Antibody variants against a bacterial pleckstrin homology domain

The target was a bacterial protein containing a pleckstrin homology domain. Its site combined a helical stretch bearing two glutamates with neighbouring strands and loops that carried basic and hydrophobic side chains. Every structure and binding effect described here was computed rather than measured.

Target sequence: MFKGIKIVGLVEETVGKNEERYGFLIQDNETVQLEYKTIRDMLILTNKRLISIDIQGLRGKKAEFFCLPYSKITAFAVETAGTFDLDAEFKIWASGLGELEYQFLKGTDVKKIATLLSSDL

Starting antibody Fv: VH: QVQLVQSGAEVKKPGASVKVSCKAFGYTFTEGTIHWVRQAPGQGLEWVGWISPYSGGTNYAQKFQGRVTMTRDTSISTAYMELSRLRSDDTAVYYCARRQPGLFVLDIWGQGTMVTVSS VL: DIQMTQSPSSVSASVGDRVTIACRASESIVDFLNWYQQRPGKAPQLLIYAADALQSGVPSRFSGSGSGTDFTLTINSLQPEDFATYYCQQDLDTVRTFGGGTKLEIK

The predicted pose of the binder on its target:
């Protein structure tokens, strides 16, 4: 049973900087558009899908990862930073999966994510 | 059997370049990064950088920026490290090592290639 | 870069002894810490990953502990084949760094 995803403290990275951790998932006809990370997690947006990587410490031999094609997203919501130093919040709903939540450090331009998901990529 | 097999020892003069090869066997070459680590005689391990065999993307230690170039040829499952403008303190054994996909560990190491830089 | 400091740089011990080796990171690396063993004339071999997980085939006399900045490798009841150099290595950062090594010598 899928329990949803919540990742906090995402920081934007130069695309490809952390390719080592996600590159094996990327298909030949797929291009990474946006890359974010925390100490233990990653959020990768390609031209086809969202990839969420939940790395449960390096105690295991495998990283856990979740892939959500954009065609399966039913809705998304963006909460930008308010008048105080609050993180930006991005929520996504997919059929049968419930809510996925991604929170970013102050100053992150989450409009890039909204634009990407709103495009027909 | 998963293994990495490196090219043979090299002797070079200062100012020259060296290109070391690392051929992969027994696994899908494009699914894991190849790291390069060197060890000067009697010294510790020093990380040089990595290359993605899938994309050709690289990341180098700052010390080697501008002097190292890592490449790969996926048709023969081989990674390369080229170090230019060699100097005597580049004398070392150069190892390649694989990082498994989805894991952060260097679990398979090549046998090492001795590069000697002397005038 | 994240700097890794190992201590001691060398240790002399006898077969059957218990030895501990320390590794300190210049900033928190959580548990992204690996230990390697290098026997003379050989390539390094992975012993421990994720601070405390034993690689397949590694004897249970080896153990790792720690989190954050301070880590320990322990070898219980040393065997003759354990006399080697040991390196810690962080892989939190895509730019990897190794400790300076600890040479374990027979007394």
């Amino acid at each position: 049973m899928f329990k949803g995803i919540k990742i906090v403290g995402l920081v934007e990275e130069t695309v490809g900087k952390n390719e080592e951790r996600y590159g094996f998932l990327i298909q030949d006809n797929e291009t990474v558009q946006l890359e974010y990370k925390t100490i233990r997690d990653m959020l990768i947006l390609t031209n086809k899908r969202l990839i969420s990587i939940d790395i449960q410490g390096l105690r295991g031999k495998k990283a856990e990862f979740f892939c959500l094609p954009y065609s399966k997203i039913t809705a998304f919501a963006v909460e930008t930073a308010g008048t105080f130093d609050l993180d930006a919040e991005f929520k996504i709903w997919a059929s049968g999966l419930g809510e996925l939540e991604y929170q970013f450090l102050k100053g992150t331009d989450v409009k890039k994510i909204a634009t990407l998901l709103s495009s027909d990529l | 059997q998963v293994q990495l097999v490196q090219s043979g020892a090299e002797v070079k003069k200062p100012g020259a370049s060296v290109k070391v090869s690392c051929k992969a066997f027994g696994y899908t070459f494009t699914e894991g990064t190849i790291h390069w680590v060197r060890q000067a005689p009697g010294q510790g391990l020093e990380w040089v950088g990595w290359i993605s065999p899938y994309s050709g993307g690289t990341n180098y230690a700052q010390k080697f920026q501008g002097r190292v170039t890592m490449t790969r040829d996926t048709s023969i499952s081989t990674a390369y490290m080229e170090l230019s403008r060699l100097r005597s303190d580049d004398t070392a054994v150069y190892y390649c090592a694989r990082r498994q996909p989805g894991l952060f560990v260097l679990d398979i190491w090549g046998q090492g290639t001795m590069v000697t830089v002397s005038s | 870069d994240i700097q890794m400091t190992q201590s001691p740089s060398s240790v002399s011990a006898s077969v059957g002894d218990r030895v501990t080796i320390a590794c300190r990171a210049s900033e928190s690396i959580v548990d992204f810490l690996n230990w390697y063993q290098q026997r003379p004339g050989k390539a390094p071999q992975l012993l421990i990953y994720a601070a405390d997980a034993l690689q397949s085939g590694v004897p249970s006399r080896f153990s790792g502990s720690g989190s954050g900045t301070d880590f320990t490798l322990t070898i219980n009841s040393l065997q003759p084949e354990d006399f080697a150099t040991y390196y810690c290595q962080q892989d939190l950062d895509t730019v990897r760094t190794f400790g300076g090594g600890t040479k374990l010598e027979i007394k």

Antibody residues are marked HC or LC for heavy or light chain, and unmarked residues belong to the target. Numbering is sequential along each chain. At the start, HC Thr33, His35, Trp50 and Arg99 joined LC Arg96 around Glu20. CDR-H2 reached Glu19 and Ile26 to Asp28, while the light chain faced Arg40 and Arg59 to Lys61. Each trial began from the best design so far, called the template.

Trial 1 paired HC Y54N with HC L103R and scored about level with the template, which was retained. HC Tyr54 had rested against Ile26 and hydrogen bonded along Ile26 to Asp28, whereas asparagine only grazed the surface. The arginine gave up the leucine's contact with Lys61 and found no stable partner. LC Thr94 picked up Lys17, but the contacts did not clearly explain why the losses cost so little.

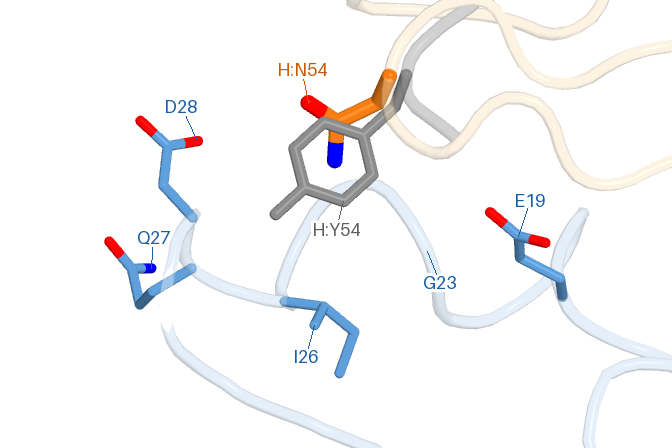
HC Y54N, with the old side chain gray, the new one orange, and target residues including Gly23, Ile26 and Asp28 blue. These views use one predicted model apiece and draw its polar contacts as dashes; the text goes by what most predictions agree on, which may be fewer bonds.

In trial 2, HC S52V outperformed the template in silico and replaced it. The serine's hydrogen bond to Glu19 gave way to valine packing against Glu19 and Glu20. HC Trp50 also reached Glu19, and HC Asn59 and LC Thr94 engaged Lys17, although hydrogen bonds to Glu20 and Ile26 were lost elsewhere. Glutamate has a nonpolar stem, and covering it was probably worth more than the serine's bond.

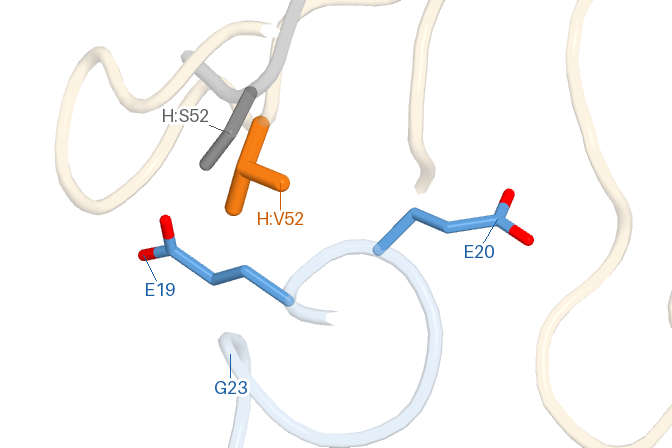
HC S52V beside target Glu19, Glu20 and Gly23.

Trial 3, HC Y54N alone, was predicted to bind more tightly and became the template. Where tyrosine had bonded to Asp28, asparagine hydrogen bonded to the backbone of Gly23, Phe24 and Ile26 and lay against Phe24. A short amide that both donates and accepts suits exposed backbone. The same swap had made no such bonds in trial 1, so its fit apparently depended on context, perhaps on the nearby HC Val52.

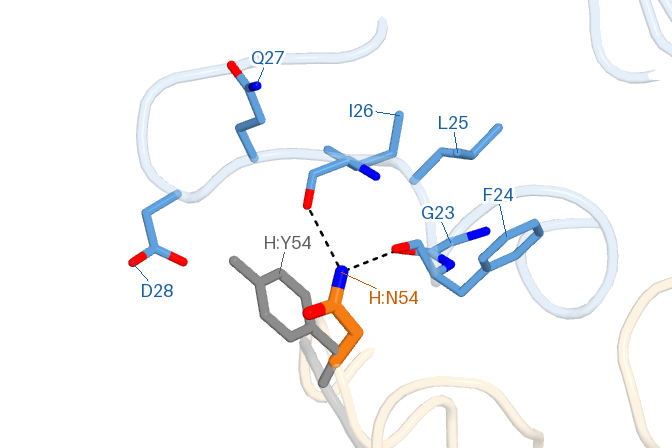
HC Y54N with the target segment from Gly23 to Asp28.

Trial 4 combined LC D31E and LC R96N, and was inferior by the score. LC Asp31 had formed salt bridges to Arg40 and Arg59, but the longer glutamate kept only Arg40. Replacing LC Arg96 removed its salt bridge to Glu20. Either lost charge pair could have been responsible, and a new one between LC Asp52 and Lys61 evidently did not compensate.

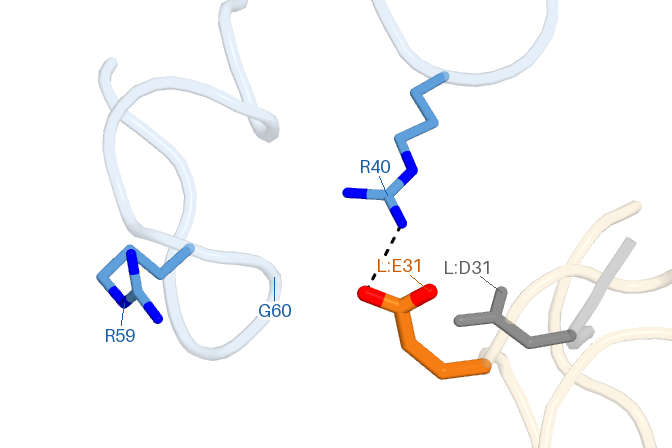
LC D31E near target Arg40, Arg59 and Gly60.

The swap in trial 5, LC F32Y, was predicted to be tolerated, leaving the template unchanged. Either ring leaned on Arg40, and the added hydroxyl found no hydrogen bond to the target.

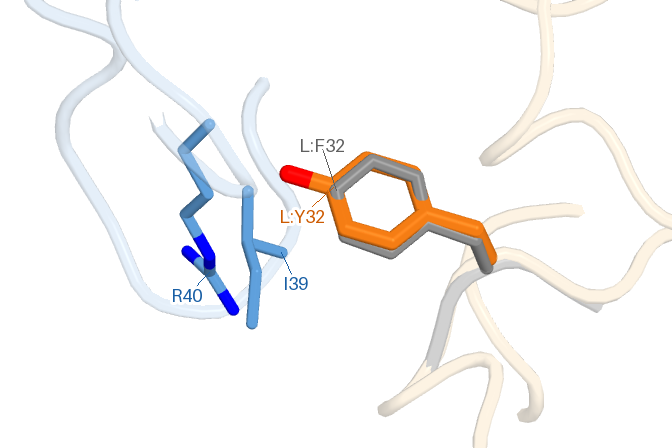
LC F32Y beside target Ile39 and Arg40.

Trial 6 brought together HC S55T and HC L103R, which were superior by the score and carried forward. Threonine preserved the serine's hydrogen bond to Glu19 and, with its extra methyl group, also touched Gly23 and Ile26. The arginine merely brushed Gly60, where leucine had contacted Lys61. The added packing made threonine the more plausible contributor, but neither swap was tested alone.

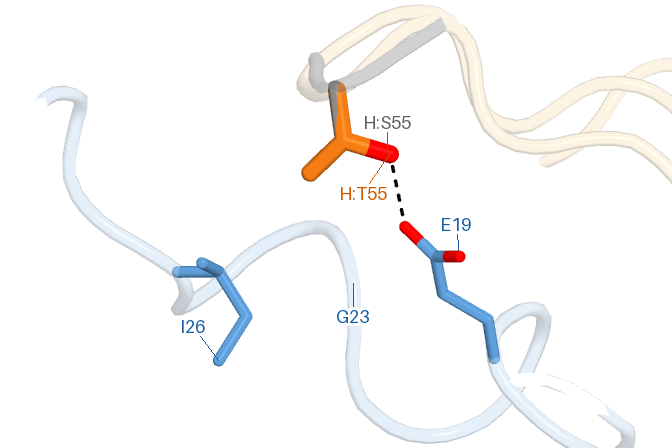
HC S55T with target Glu19, Gly23 and Ile26.

In trial 7, LC T94R was expected to reduce affinity. Arginine stayed against Lys17 but lost the threonine's hydrogen bond to Glu20, and HC Asn59 let go of the Lys17 backbone. No salt bridge to Glu20 formed in exchange. A long cation beside a lysine probably fitted less well than a short hydroxyl side chain.

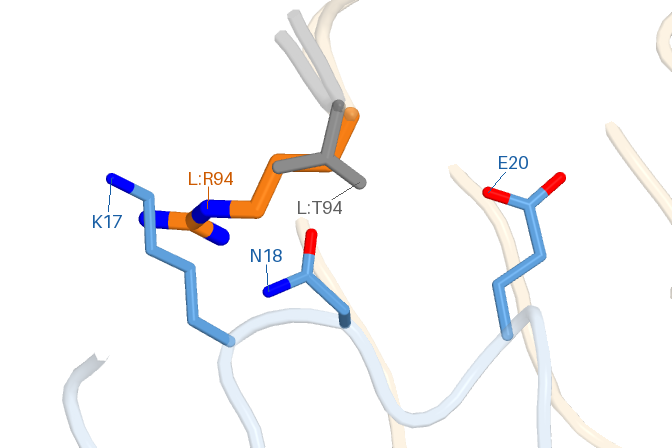
LC T94R near target Lys17, Asn18 and Glu20.

Trial 8, HC T30R with HC V105E, was predicted to be advantageous and supplied the next template. HC position 30 only skimmed Phe24 with either residue, and HC position 105 had no lasting target contact before or after. HC Trp50 gained a hydrogen bond to Glu20, but it had also done so in trial 7. The contacts therefore left this gain unexplained.

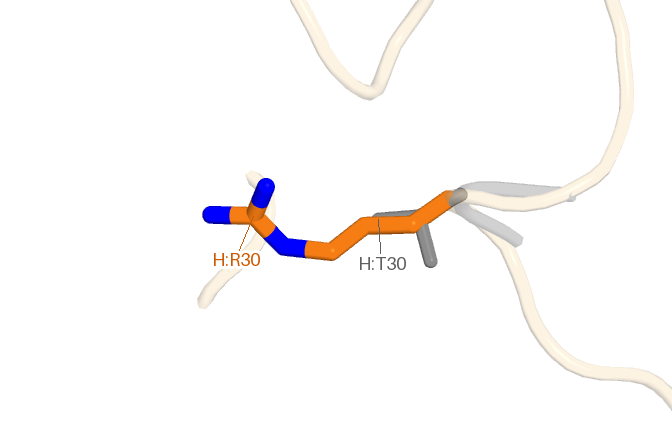
HC T30R, with no target residue near enough to be drawn.

With HC T33K and LC D52N, trial 9 underperformed severely in silico. HC Thr33 had sat against Glu20 and bonded to its backbone, and LC Asp52 had paired with Arg59. The variant could not be placed reliably on the target, so its contacts were unknown. Lysine may have been too long for the crowded surroundings of Glu20, despite its complementary charge.

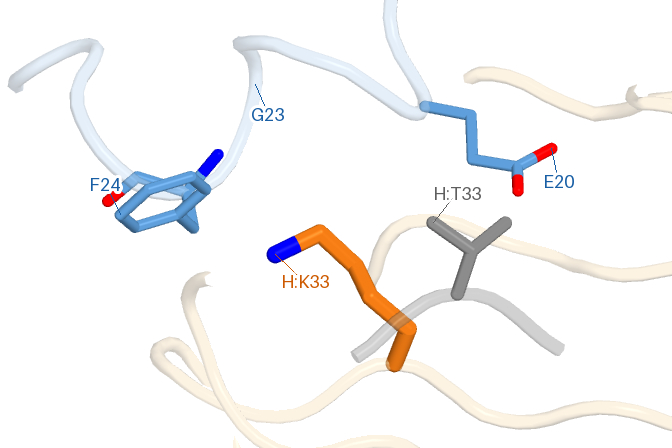
HC T33K with target Glu20, Gly23 and Phe24.

Trial 10, HC R103T, made no appreciable difference to the score and was not kept. In this template, HC Arg103 hydrogen bonded to the backbone of Gly60 and Lys61 and lay along Lys61. Threonine retained only the packing, suggesting that those bonds added little.

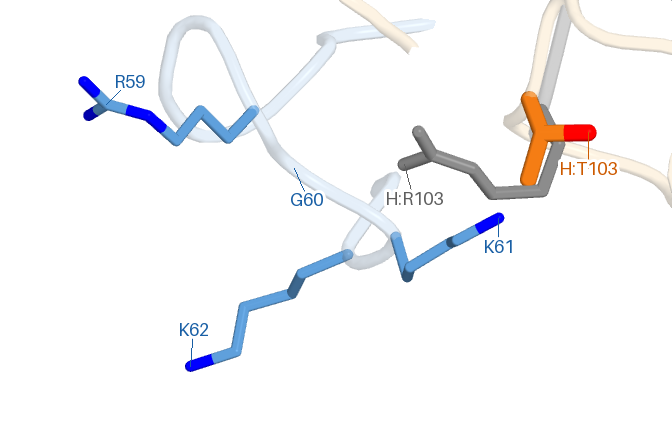
HC R103T beside target Arg59, Gly60, Lys61 and Lys62.

Trial 11 joined HC V52L to LC F32Y and was predicted to bind much more weakly. Leucine still touched Glu19 and Gly23 but lost the valine's contact with Glu20, and HC Thr33 lost its bond to the Glu20 backbone. Tyrosine kept Arg40 but not Ile39. Since LC F32Y had been neutral on an earlier template, suspicion fell on the larger leucine, which may have unsettled the fit against the helix.

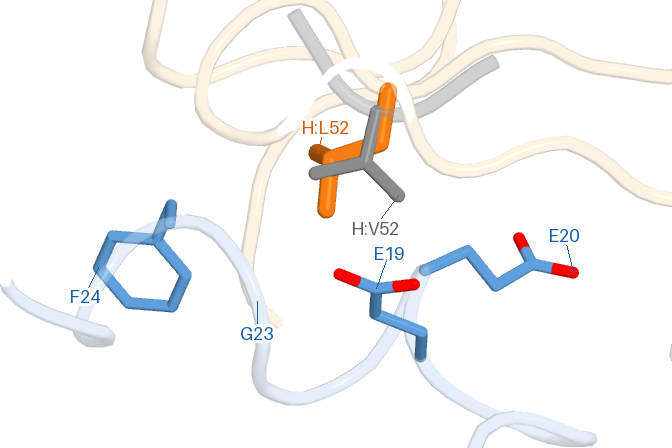
HC V52L near target Glu19, Glu20, Gly23 and Phe24.

In trial 12, HC T55D and HC N59G were together predicted to be damaging. Aspartate put a negative charge beside Glu19, where threonine had made a hydrogen bond, and it no longer reached Ile26. Glycine had no side chain to maintain the asparagine's bond to the Lys17 backbone. Both changes looked unfavourable, and their shares could not be separated.

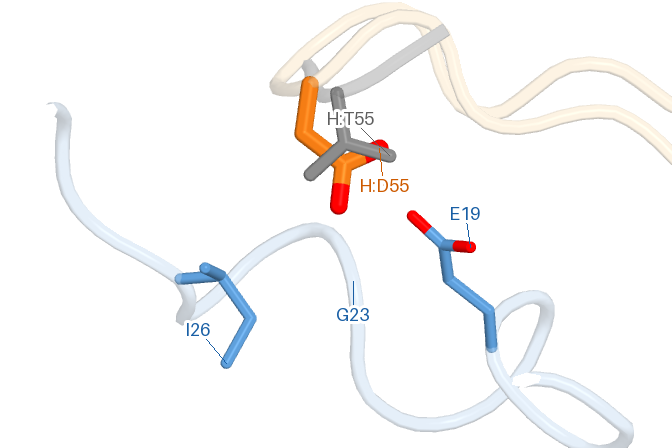
HC T55D with target Glu19, Gly23 and Ile26.

Trial 13 introduced HC N54W and LC F32D, and was far inferior by the score. Tryptophan kept the Phe24 packing and the Ile26 backbone bond, but lost the asparagine's bonds to Gly23 and Phe24. Aspartate traded the phenylalanine's packing against Ile39 and Arg40 for a salt bridge to Arg40. HC Thr33 and HC Trp50 also lost hydrogen bonds to Glu20. The new charge pair apparently could not offset a poorer fit across both chains.

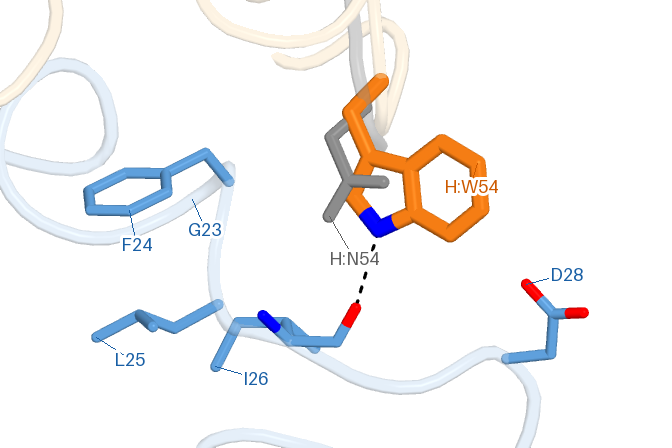
HC N54W beside target residues including Gly23, Phe24 and Ile26.

HC T33V, in trial 14, was predicted to be tolerated, and the template stood. Valine, nearly the same shape as threonine, remained against Glu20 without the backbone hydrogen bond. Read alongside trial 9, this suggested that compact size mattered more here than the hydroxyl.

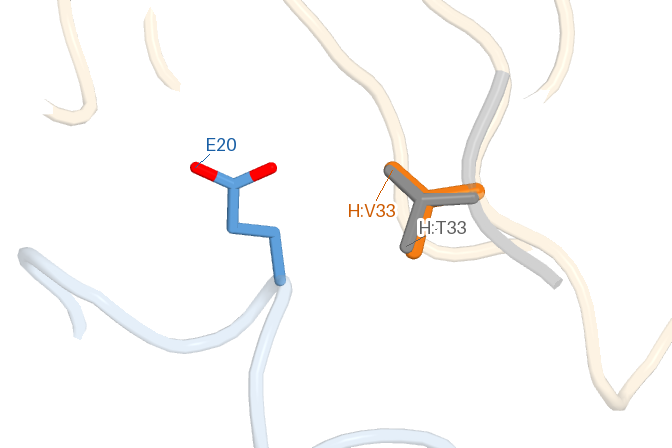
HC T33V next to target Glu20.

Trial 15 coupled HC R103P with LC R96I and underperformed in silico. Proline lost the arginine's backbone bonds to Gly60 and Lys61 and scarcely reached the loop, while isoleucine abolished a salt bridge to Glu20. Both trials that removed LC Arg96 had fared worse, which pointed to that bridge. Neither isolated it, however, and proline might also have strained CDR-H3.

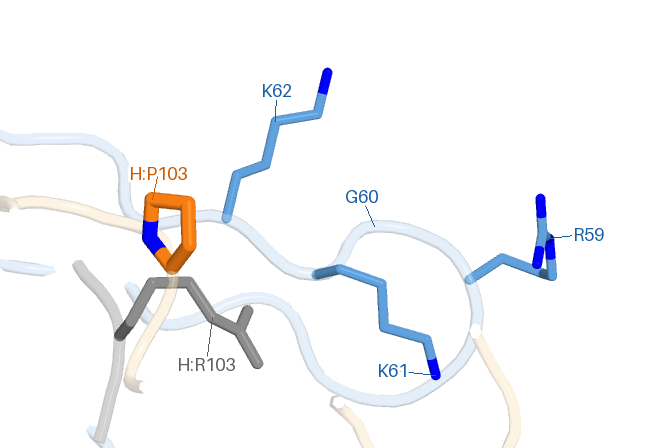
HC R103P with target Arg59, Gly60, Lys61 and Lys62.

In trial 16, HC G102E plus LC D52N scored about the same as the template and was not adopted. Glutamate settled against Phe65, which glycine had only grazed, while asparagine lost the aspartate's packing and salt bridge with Arg59. The effects may have been small or may have cancelled. Either way, LC D52N could be accommodated, making HC T33K the likelier cause of the result in trial 9.

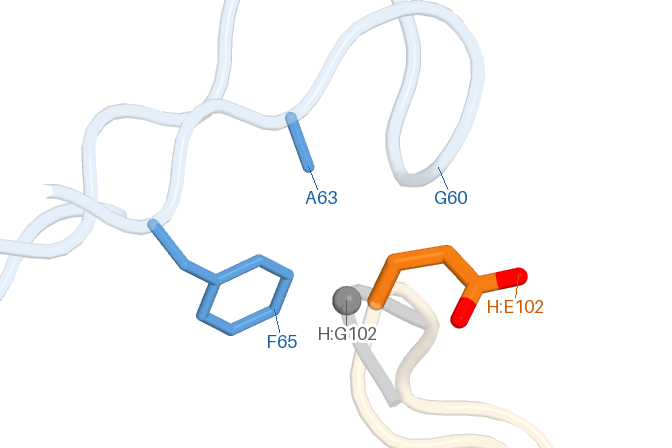
HC G102E near target Gly60, Ala63 and Phe65.

The best design overall was the template from trial 8, predicted to bind far more tightly than the start. It carried HC T30R, S52V, Y54N, S55T, L103R and V105E, with the light chain unchanged.

Final sequence: VH: QVQLVQSGAEVKKPGASVKVSCKAFGYTFREGTIHWVRQAPGQGLEWVGWIVPNTGGTNYAQKFQGRVTMTRDTSISTAYMELSRLRSDDTAVYYCARRQPGRFELDIWGQGTMVTVSS VL: DIQMTQSPSSVSASVGDRVTIACRASESIVDFLNWYQQRPGKAPQLLIYAADALQSGVPSRFSGSGSGTDFTLTINSLQPEDFATYYCQQDLDTVRTFGGGTKLEIK

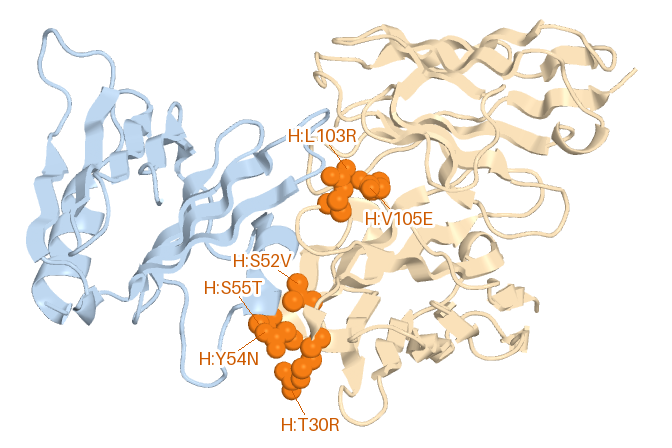
The final complex, with the target pale blue, the antibody pale orange, and side chains that differ from the start as orange spheres.

The predictions favoured a close polar enclosure for Glu20, with salt bridges from HC Arg99 and LC Arg96, hydrogen bonds from HC His35, HC Trp50 and LC Thr94, and a compact threonine or valine at HC position 33. Along the helix they favoured modest side chains in CDR-H2: HC Val52 over the glutamate stems, HC Asn54 and HC Asn59 bonding to backbone, and HC Thr55 offering both a hydroxyl and a methyl group. On the basic side, the preferred design had LC Asp31 and an aromatic ring at LC position 32 against Arg40, with HC Phe104, never varied, covering Arg21 and Ile55. HC position 103 was more forgiving, accepting threonine as readily as arginine.

The predictions argued against arginine at LC position 94. On the less direct evidence of paired swaps, they also disfavoured extra bulk at HC positions 33, 52 and 54, an acid facing Glu19, and removal of LC Arg96 or the ring at LC position 32. Fit generally seemed to count for more than the mere addition of an opposite charge.